# Interface notes on a nanobody against a virion structural protein

## The starting design and how it sits

The target was a virion structural protein, and the binder was a nanobody (VHH) of 113 residues. Every structure and every verdict below was computed; none was measured in the laboratory. Residues are numbered sequentially along each chain shown.

Target sequence: MAQLALNRFQTETAILTTDDQTIYTAPAGYTGIVLYAHVTNYGSSATTITCKHVRSGTETEIINEANVPVNDAYIPLDGKLVLETNDSFTAKAGAGTTLKIILSILETAN

Starting design: DVQLVESGGGLVQPGGSLRLSCAASESISSFIFMAWYRQGPGEQRELVAVITIGGTTWYADSVKGRFTISRDNAKNMVYLLMSNLRPEDTAVYYCNRGDEDPWGQGTQVTVSS

This is the structural model for those sequences.
């Protein structure tokens, strides 16, 4: 008999572009709880961060074009974000490729 | 591999409290997750509490409202404050970075009248 892991940890990282990029999608059988998200601007110019919740193609902005200063960080979530099965977290930079994002996720079995 | 040493367990009566400690051999300041697990006799190890690098916490339903996880990065310590303990909390408690080898010896918590 195969067993599902009841809880599992995920860390997702990406270098952001100006196109929307799916950073994480909660897999079948799980709820993804984003416990921490962190955006760093490692470049020489300020830019912006946009993060969205996506469910069945419907996008909801969590943060829209928020400034990320040079050599600084931005925390887009003030608390937990629950992603039900097949929900996604997406992100993009306003310009350039100087933003990196990290998501810390606990997946709990449905 | 980080070495994790659990301590603070013991025998307590129902309704009692204990604070468990986890000492890490390396700086924990960059560890994205720190967690407490427990394993009762003949049971699989279960996740009890999580704290992230940003301080966000999660608790299993069975302990929510009674247990508090915390971390002290300066001392390389993670804690589990357990209150209103019940017999079903009896287990060996382990800390870990998120279900990763190696595991420590754990610390025994026994709740009995």
């Amino acid at each position: 008999m195969a067993q599902l892991a009841l809880n599992r940890f995920q860390t997702e990282t990406a270098i952001l572009t100006t196109d929307d990029q799916t950073i994480y999608t909660a897999p079948a059988g799980y709820t993804g709880i984003v416990l921490y998200a962190h955006v760093t601007n490692y470049g020489s110019s300020a830019t912006t961060i946009t993060c969205k919740h996506v469910r069945s193609g419907t996008e909801t902005e969590i943060i829209n074009e928020a400034n990320v200063p040079v050599n600084d960080a931005y925390i887009p979530l003030d608390g937990k974000l629950v992603l039900e099965t097949n929900d996604s977290f997406t992100a993009k930079a306003g310009a350039g490729t100087t933003l990196k994002i990290i998501l810390s996720i606990l997946e709990t079995a449905n | 591999d980080v070495q994790l040493v659990e301590s603070g367990g013991g025998l307590v009566q129902p309704g009692g409290s204990l604070r468990l400690s986890c000492a890490a051999s390396e700086s924990i300041s960059s560890f994205i997750f720190m967690a407490w697990y427990r394993q009762g006799p003949g049971e699989q190890r279960e996740l009890v509490a999580v704290i992230t690098i940003g301080g966000t916490t999660w608790y299993a339903d069975s302990v929510k409202g009674r247990f508090t996880i915390s971390r002290d990065n300066a001392k390389n310590m993670v804690y589990l404050l357990m209150s209103n303990l019940r017999p079903e909390d009896t287990a060996v408690y382990y800390c870990n970075r998120g279900d990763e080898d190696p595991w420590g010896q754990g610390t025994q918590v026994t709740v009995s009248s």

The starting nanobody lay mostly against β-strands of the target. In CDR1, the binder's Phe33 packed on the target's Phe9 and Ser104. From the framework, Leu47 reached Asn7, Phe9 and Leu106. CDR2 supplied most of the rest: Val50 sat on Phe9, Thr52 on Leu35 and Tyr36, Ile53 on Tyr36, and Trp58 on Leu35 and Leu106. At the edge of the site, Thr56 packed on Leu35 and Lys80, and its side chain hydrogen-bonded to the backbone of Leu35. The backbone of Thr57 hydrogen-bonded to Lys80. CDR3 made only slight contact.

## CDR2 and the loops around it

The first round made a single change, Gly54Asp, in CDR2. Glycine has no side chain, and Gly54 only grazed the target's Tyr36. The change was strongly disfavored by the calculation, and the starting design remained the working design. With Asp54, the model no longer placed the binder reliably. A charged, bulkier residue may not have suited this tight spot.

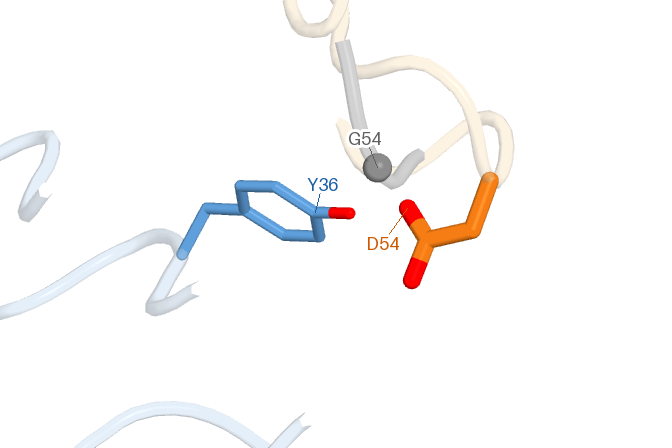
Gly54Asp beside the target's Tyr36, with the old side chain in gray, the new one in orange and the target's residues in blue. In every panel, a dashed line is a polar contact in that particular model; the text counts only contacts that most of the models share.

The second round combined Ile32Pro/Trp58Asp/Gly98Glu. Ile32 in CDR1 lightly touched Thr11, Ile102 and Ser104, Trp58 packed on Leu35 and Leu106, and Gly98 in CDR3 brushed Phe9. The calculation strongly disfavored the set, and the working design stood. No dependable placement survived. Two new acids facing a largely hydrophobic surface were a likely cause, though the three changes were not separated.

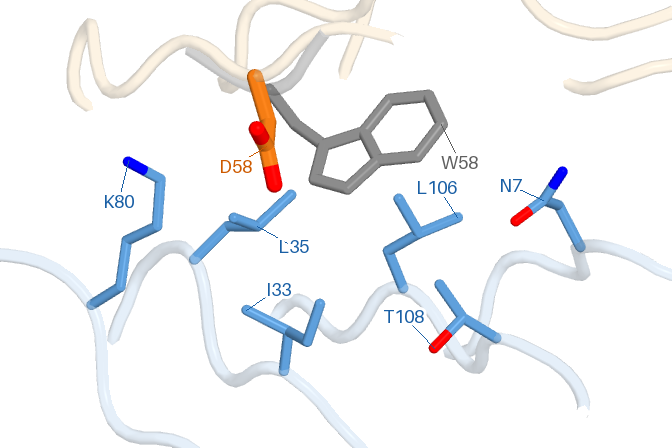
Trp58Asp, laid onto the earlier design's pose, near the target's Leu35, Leu106 and Thr108.

Next came Phe33Leu/Thr52Asp/Ile53Val. Phe33 packed on Phe9 and Ser104, Thr52 on Leu35 and Tyr36, and Ile53 on Tyr36. This combination, too, was strongly disfavored, leaving the working design as it was. The predicted binding arrangement was lost. Asp52 would have put a charge beside Leu35, a plausible fault, but the round could not assign blame.

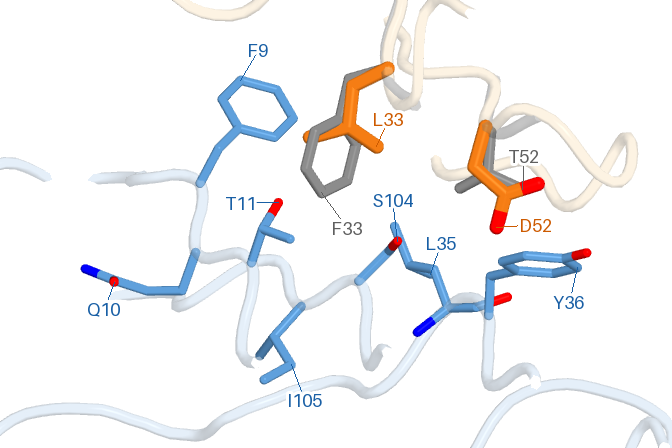
Phe33Leu and Thr52Asp, laid onto the earlier design's pose, near the target's Phe9, Leu35 and Tyr36.

## Position 33 and its neighbors

The following round joined Phe33Leu/Thr57Ser/Gly98Ala. Phe33 sat on Phe9 and Ser104, the backbone of Thr57 held its hydrogen bond to Lys80, and Gly98 barely met Phe9. The calculation strongly favored this set, and all three changes were carried into the working design. Leu33 packed on Phe9 and Leu35, Ala98 now packed on Phe9, and Ser57 kept the backbone bond. Elsewhere, Ile32 gained Tyr36 and Thr56 gained Gly79, while Thr52 lost Tyr36 and Thr56 gave up both its packing on Leu35 and its hydrogen bond there. Small hydrophobic side chains probably suited the surface around Phe9, but the credit belonged to the three together.

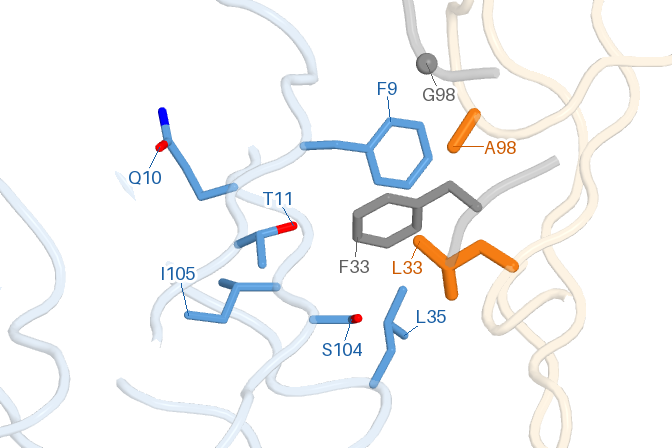
Phe33Leu and Gly98Ala near the target's Phe9, Leu35 and Ser104.

Leu33Lys/Ile53Phe/Ser57Asn was then built on that design. Leu33 packed on Phe9 and Leu35, Ile53 on Tyr36, and the backbone of Ser57 bonded to Lys80. The result was strongly disfavored, so the working design did not change. The model found no trustworthy placement. A lysine charge among hydrophobic neighbors was one likely reason, with the other two changes still under suspicion.

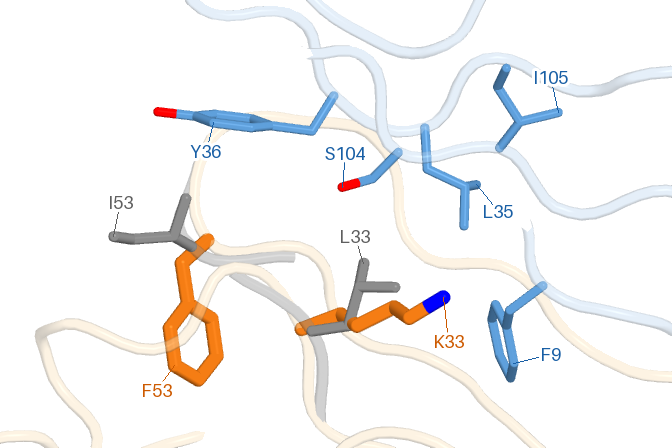
Leu33Lys and Ile53Phe, laid onto the earlier design's pose, near the target's Phe9, Leu35 and Tyr36.

A round with one change, Leu33Gly, addressed the same CDR1 position, where Leu33 covered Phe9 and Leu35. The calculation strongly disfavored it, and Leu33 stayed. Without that side chain, the predicted pose fell apart. Since nothing else had changed, the loss of hydrophobic bulk was the natural inference.

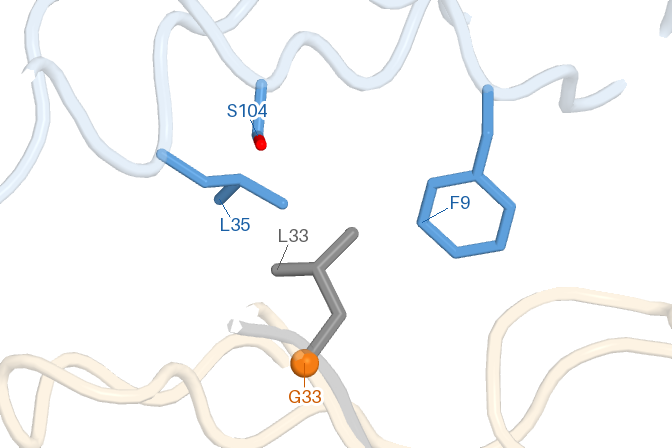
Leu33Gly, laid onto the earlier design's pose, near the target's Phe9, Leu35 and Ser104.

## Trp58 and the breadth of the site

Gly54Asp/Trp58Asn/Ala98Glu spanned CDR2 and CDR3. Gly54 grazed Tyr36, Trp58 now rested on Leu106 and Thr108, and Ala98 packed on Phe9. Strongly disfavored, the trio was set aside and the working design kept. The binder had no settled position. Asn58 offered neither the size nor the aromatic surface of tryptophan, which may have contributed alongside the two new acids.

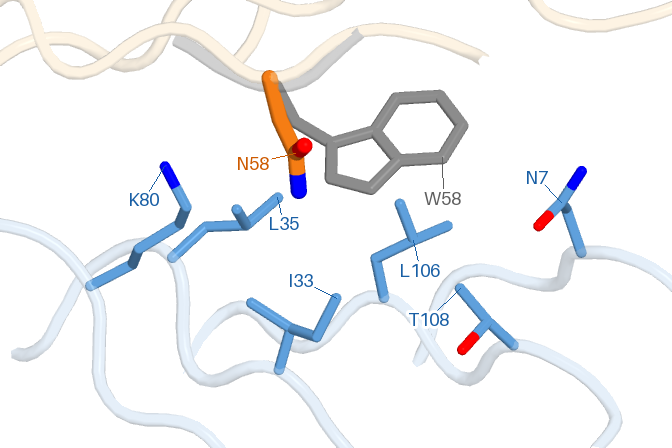
Trp58Asn, laid onto the earlier design's pose, near the target's Leu35, Leu106 and Thr108.

In the next round, Ile32Pro/Leu33Thr/Ile53Leu altered two CDR1 residues and one in CDR2. Ile32 and Ile53 both packed on Tyr36, and Leu33 on Phe9 and Leu35. The calculation strongly disfavored the combination; the working design was unchanged. Confidence in the pose disappeared. Thr33 was smaller and more polar than leucine, a probable weakness, but the separate effects remained unknown.

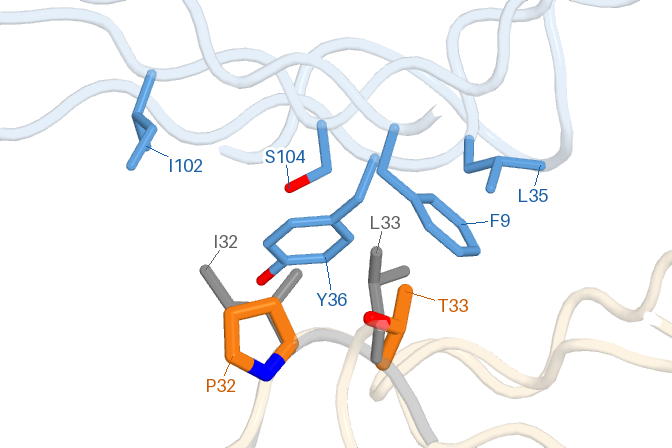
Ile32Pro and Leu33Thr, laid onto the earlier design's pose, near the target's Phe9, Leu35 and Tyr36.

Val50Gly/Thr56Asp/Trp58Leu fell entirely within CDR2. Val50 packed on Phe9, Thr56 on Gly79 and Lys80, and Trp58 on Leu106 and Thr108. Again the verdict was strongly disfavored, and none of the changes was kept. The model could not dock this version consistently. Gly50 and Leu58 both reduced hydrophobic surface, which may explain the loss, although Asp56 could also have mattered.

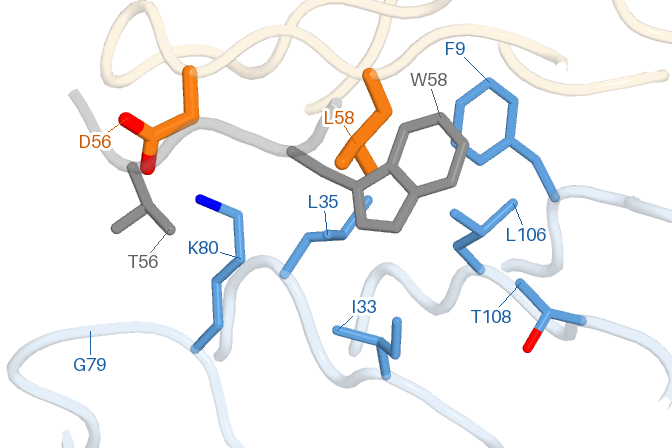
Trp58Leu and Thr56Asp near the target's Gly79, Lys80, Leu106 and Thr108.

## The edge by Gly79 and Lys80

Thr56Ile/Ser57Thr/Asp99Asn came next. Thr56 packed on Gly79 and Lys80, the backbone of Ser57 bonded to Lys80, and Asp99 in CDR3 skimmed Phe9. The set was strongly disfavored by the calculation, and the working design held. A reliable pose was again missing. Thr57 had been present in the starting design, so it was not an obvious culprit, but the contacts alone did not identify one.

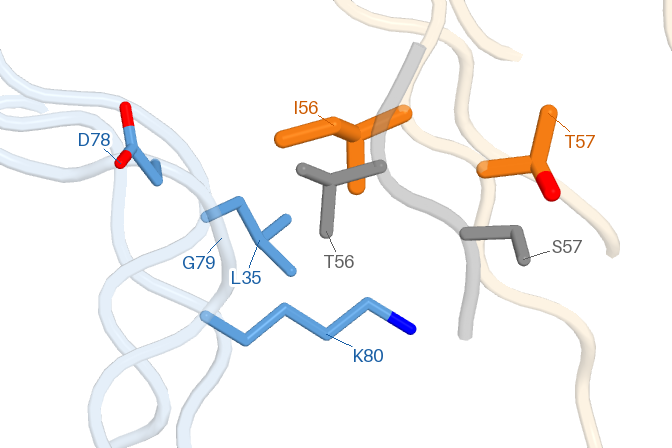
Thr56Ile and Ser57Thr near the target's Gly79 and Lys80.

Gly54Asp was then made alone in the updated working design, where Gly54 still only grazed Tyr36. It was strongly disfavored here as well, and Gly54 remained. The predicted placement failed just as it had in the original background. Added size and charge remained the simplest explanation, though so slight a contact revealed little.

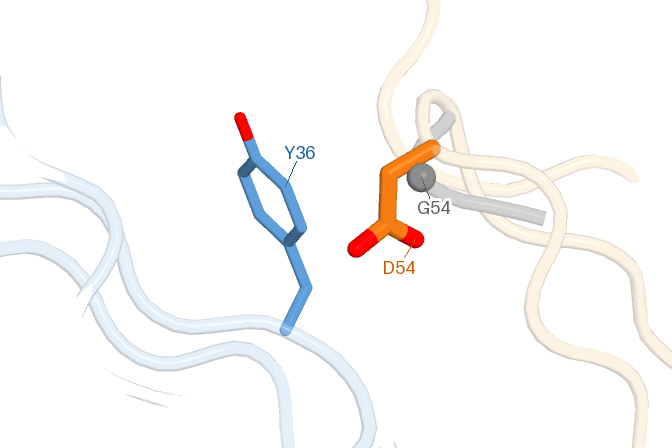
Gly54Asp, in the updated design, beside the target's Tyr36.

## CDR3 beside Phe9

Asp99Tyr was a lone change in CDR3, at a residue that made only marginal contact with Phe9. The calculation strongly disfavored it, so Asp99 was retained. Tyr99 left the model without a credible pose. The much larger aromatic side chain was probably difficult to accommodate.

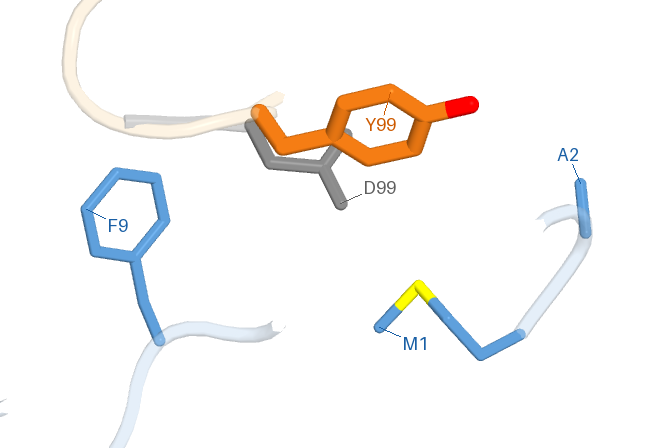
Asp99Tyr, laid onto the earlier design's pose, near the target's Met1, Ala2 and Phe9.

One position earlier, Ala98Glu replaced a small side chain that packed on Phe9. This change was disfavored, though less severely than Asp99Tyr, and Ala98 stayed. Glu98 still packed on Phe9, so contact alone did not settle the matter. A negative charge against a hydrophobic aromatic ring was a likely cost.

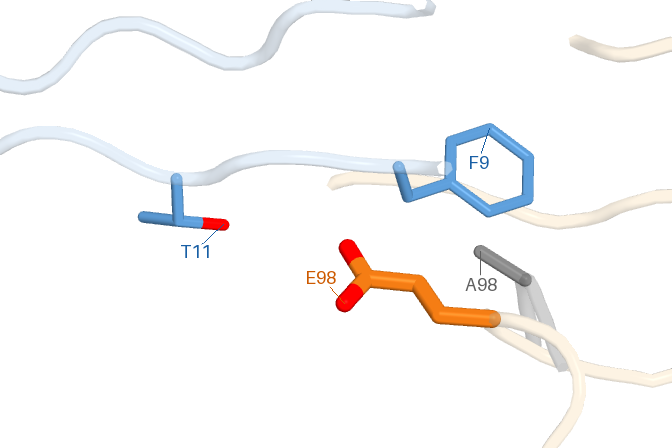
Ala98Glu near the target's Phe9 and Thr11.

Leu33Ile/Trp58Arg/Ala98Phe changed all three loops' share of the hydrophobic contact. Leu33 packed on Phe9 and Leu35, Trp58 on Leu106 and Thr108, and Ala98 on Phe9. The calculation strongly disfavored the trio, and the working design carried on unaltered. No stable arrangement was predicted. Arg58 exchanged an aromatic surface for a charge, a reasonable suspect, but the round did not isolate it.

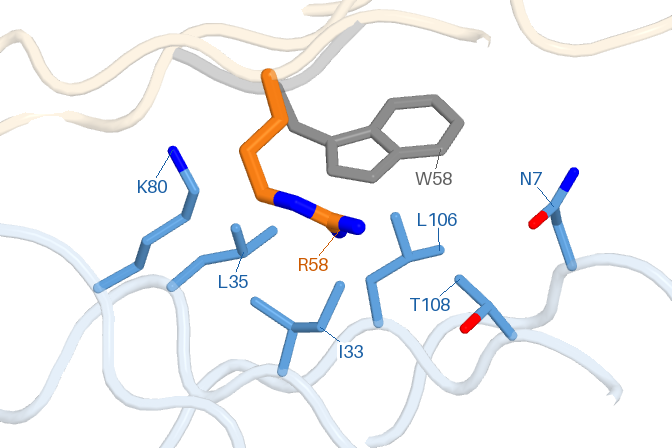
Trp58Arg, laid onto the earlier design's pose, near the target's Leu35, Leu106 and Thr108.

## Between Lys80 and Leu35

Thr56Ile was next made by itself. Thr56 packed on Gly79 and Lys80. The change was strongly disfavored, and the threonine stayed. On its own, Ile56 was enough to cost the model its confident placement. Losing a polar side chain beside Lys80 may have been the reason.

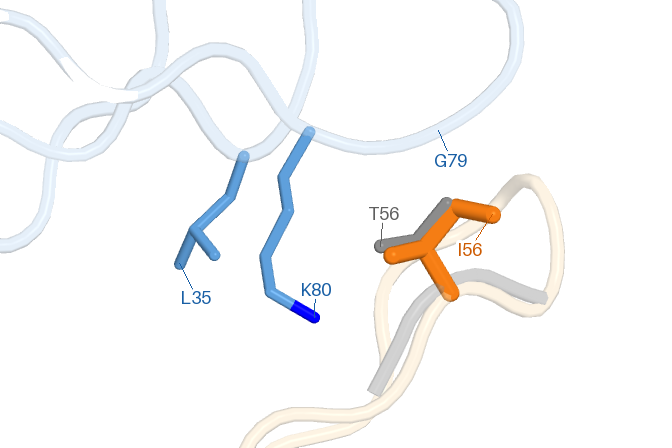
Thr56Ile, laid onto the earlier design's pose, near the target's Leu35, Gly79 and Lys80.

Thr52Glu/Trp58Ile/Ala98Tyr followed. Thr52 packed on Leu35, Trp58 on Leu106 and Thr108, and Ala98 on Phe9. Strong disfavor met this set also, and the working design was preserved. The binder could not be placed with confidence. Ile58 was hydrophobic but lacked tryptophan's size and aromatic ring, a possible shortfall that could not be separated from the effects of Glu52 and Tyr98.

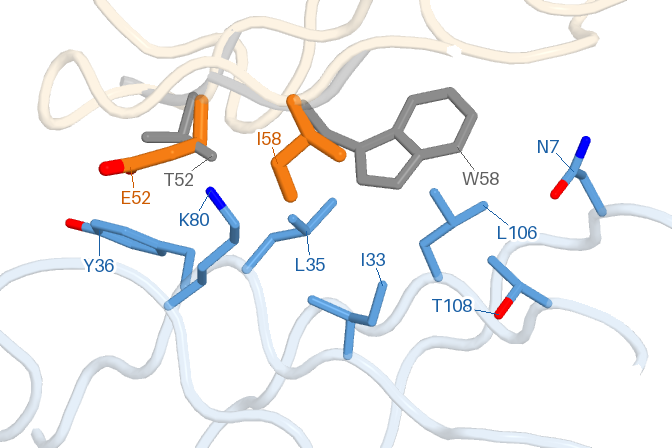
Trp58Ile and Thr52Glu, laid onto the earlier design's pose, near the target's Leu35, Tyr36, Leu106 and Thr108.

Thr52Ala then stood alone, at the CDR2 residue packing on Leu35. It was favored by the calculation, and Ala52 entered the working design. Ala52 still packed on Leu35, and the neighboring Val50 now packed there too. A small, nonpolar side chain probably suited this hydrophobic contact better than threonine.

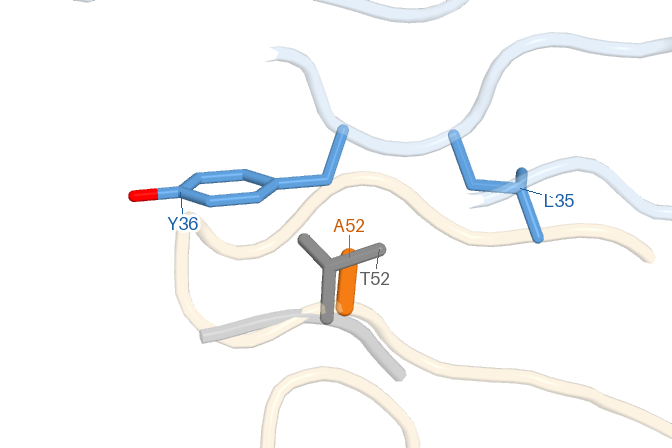
Thr52Ala near the target's Leu35 and Tyr36.

Asp99Asn returned to CDR3, where Asp99 hardly met Phe9. It was neither favored nor disfavored, and the working design kept Asp99. Asn99 had no steady contact with the target. The charge at this position therefore seemed to matter little.

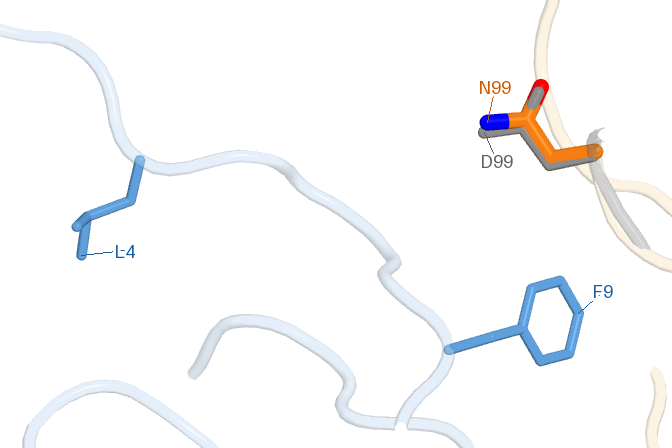
Asp99Asn near the target's Leu4 and Phe9.

## The final design

The best design overall was the one carrying Phe33Leu/Thr52Ala/Thr57Ser/Gly98Ala. It was strongly favored over the starting design, and its modelled interface was confident.

Final design: DVQLVESGGGLVQPGGSLRLSCAASESISSFILMAWYRQGPGEQRELVAVIAIGGTSWYADSVKGRFTISRDNAKNMVYLLMSNLRPEDTAVYYCNRADEDPWGQGTQVTVSS

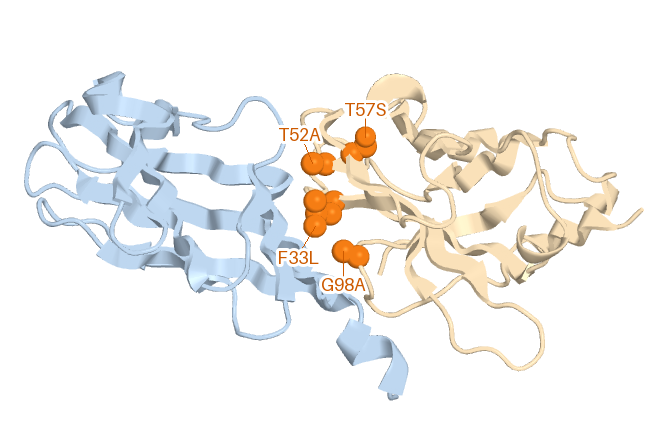
The whole final complex, with the target in pale blue, the binder in pale orange and the side chains that differ from the start shown as orange spheres.

## What this target wants from a binder

The predictions favored a hydrophobic core with a small polar edge. Leu33 covered the target's Phe9, Leu35 and Ser104, and its removal alone was strongly disfavored; other replacements there were tried only in combinations. Leu47 and Val50 added hydrophobic contact, while Ile32 and Ile53 packed on Tyr36. Trp58 covered Leu106 and Thr108. Every set that replaced it failed in the calculation, whether with charged, polar or smaller hydrophobic residues, so keeping the large aromatic was the safer choice, though never tested alone.

Near Leu35, position 52 favored small, nonpolar alanine. Near Phe9, position 98 appeared to suit alanine: glutamate alone was disfavored, and sets with phenylalanine or tyrosine fared badly. At the edge, Thr56 was best kept over isoleucine, and residue 57 served Lys80 through its backbone, with either threonine or serine.

The predictions advised against aspartate at position 54 and tyrosine at position 99, where asparagine made no clear difference. More broadly, they favored keeping charge away from the hydrophobic center and treating bulk near Phe9 with caution.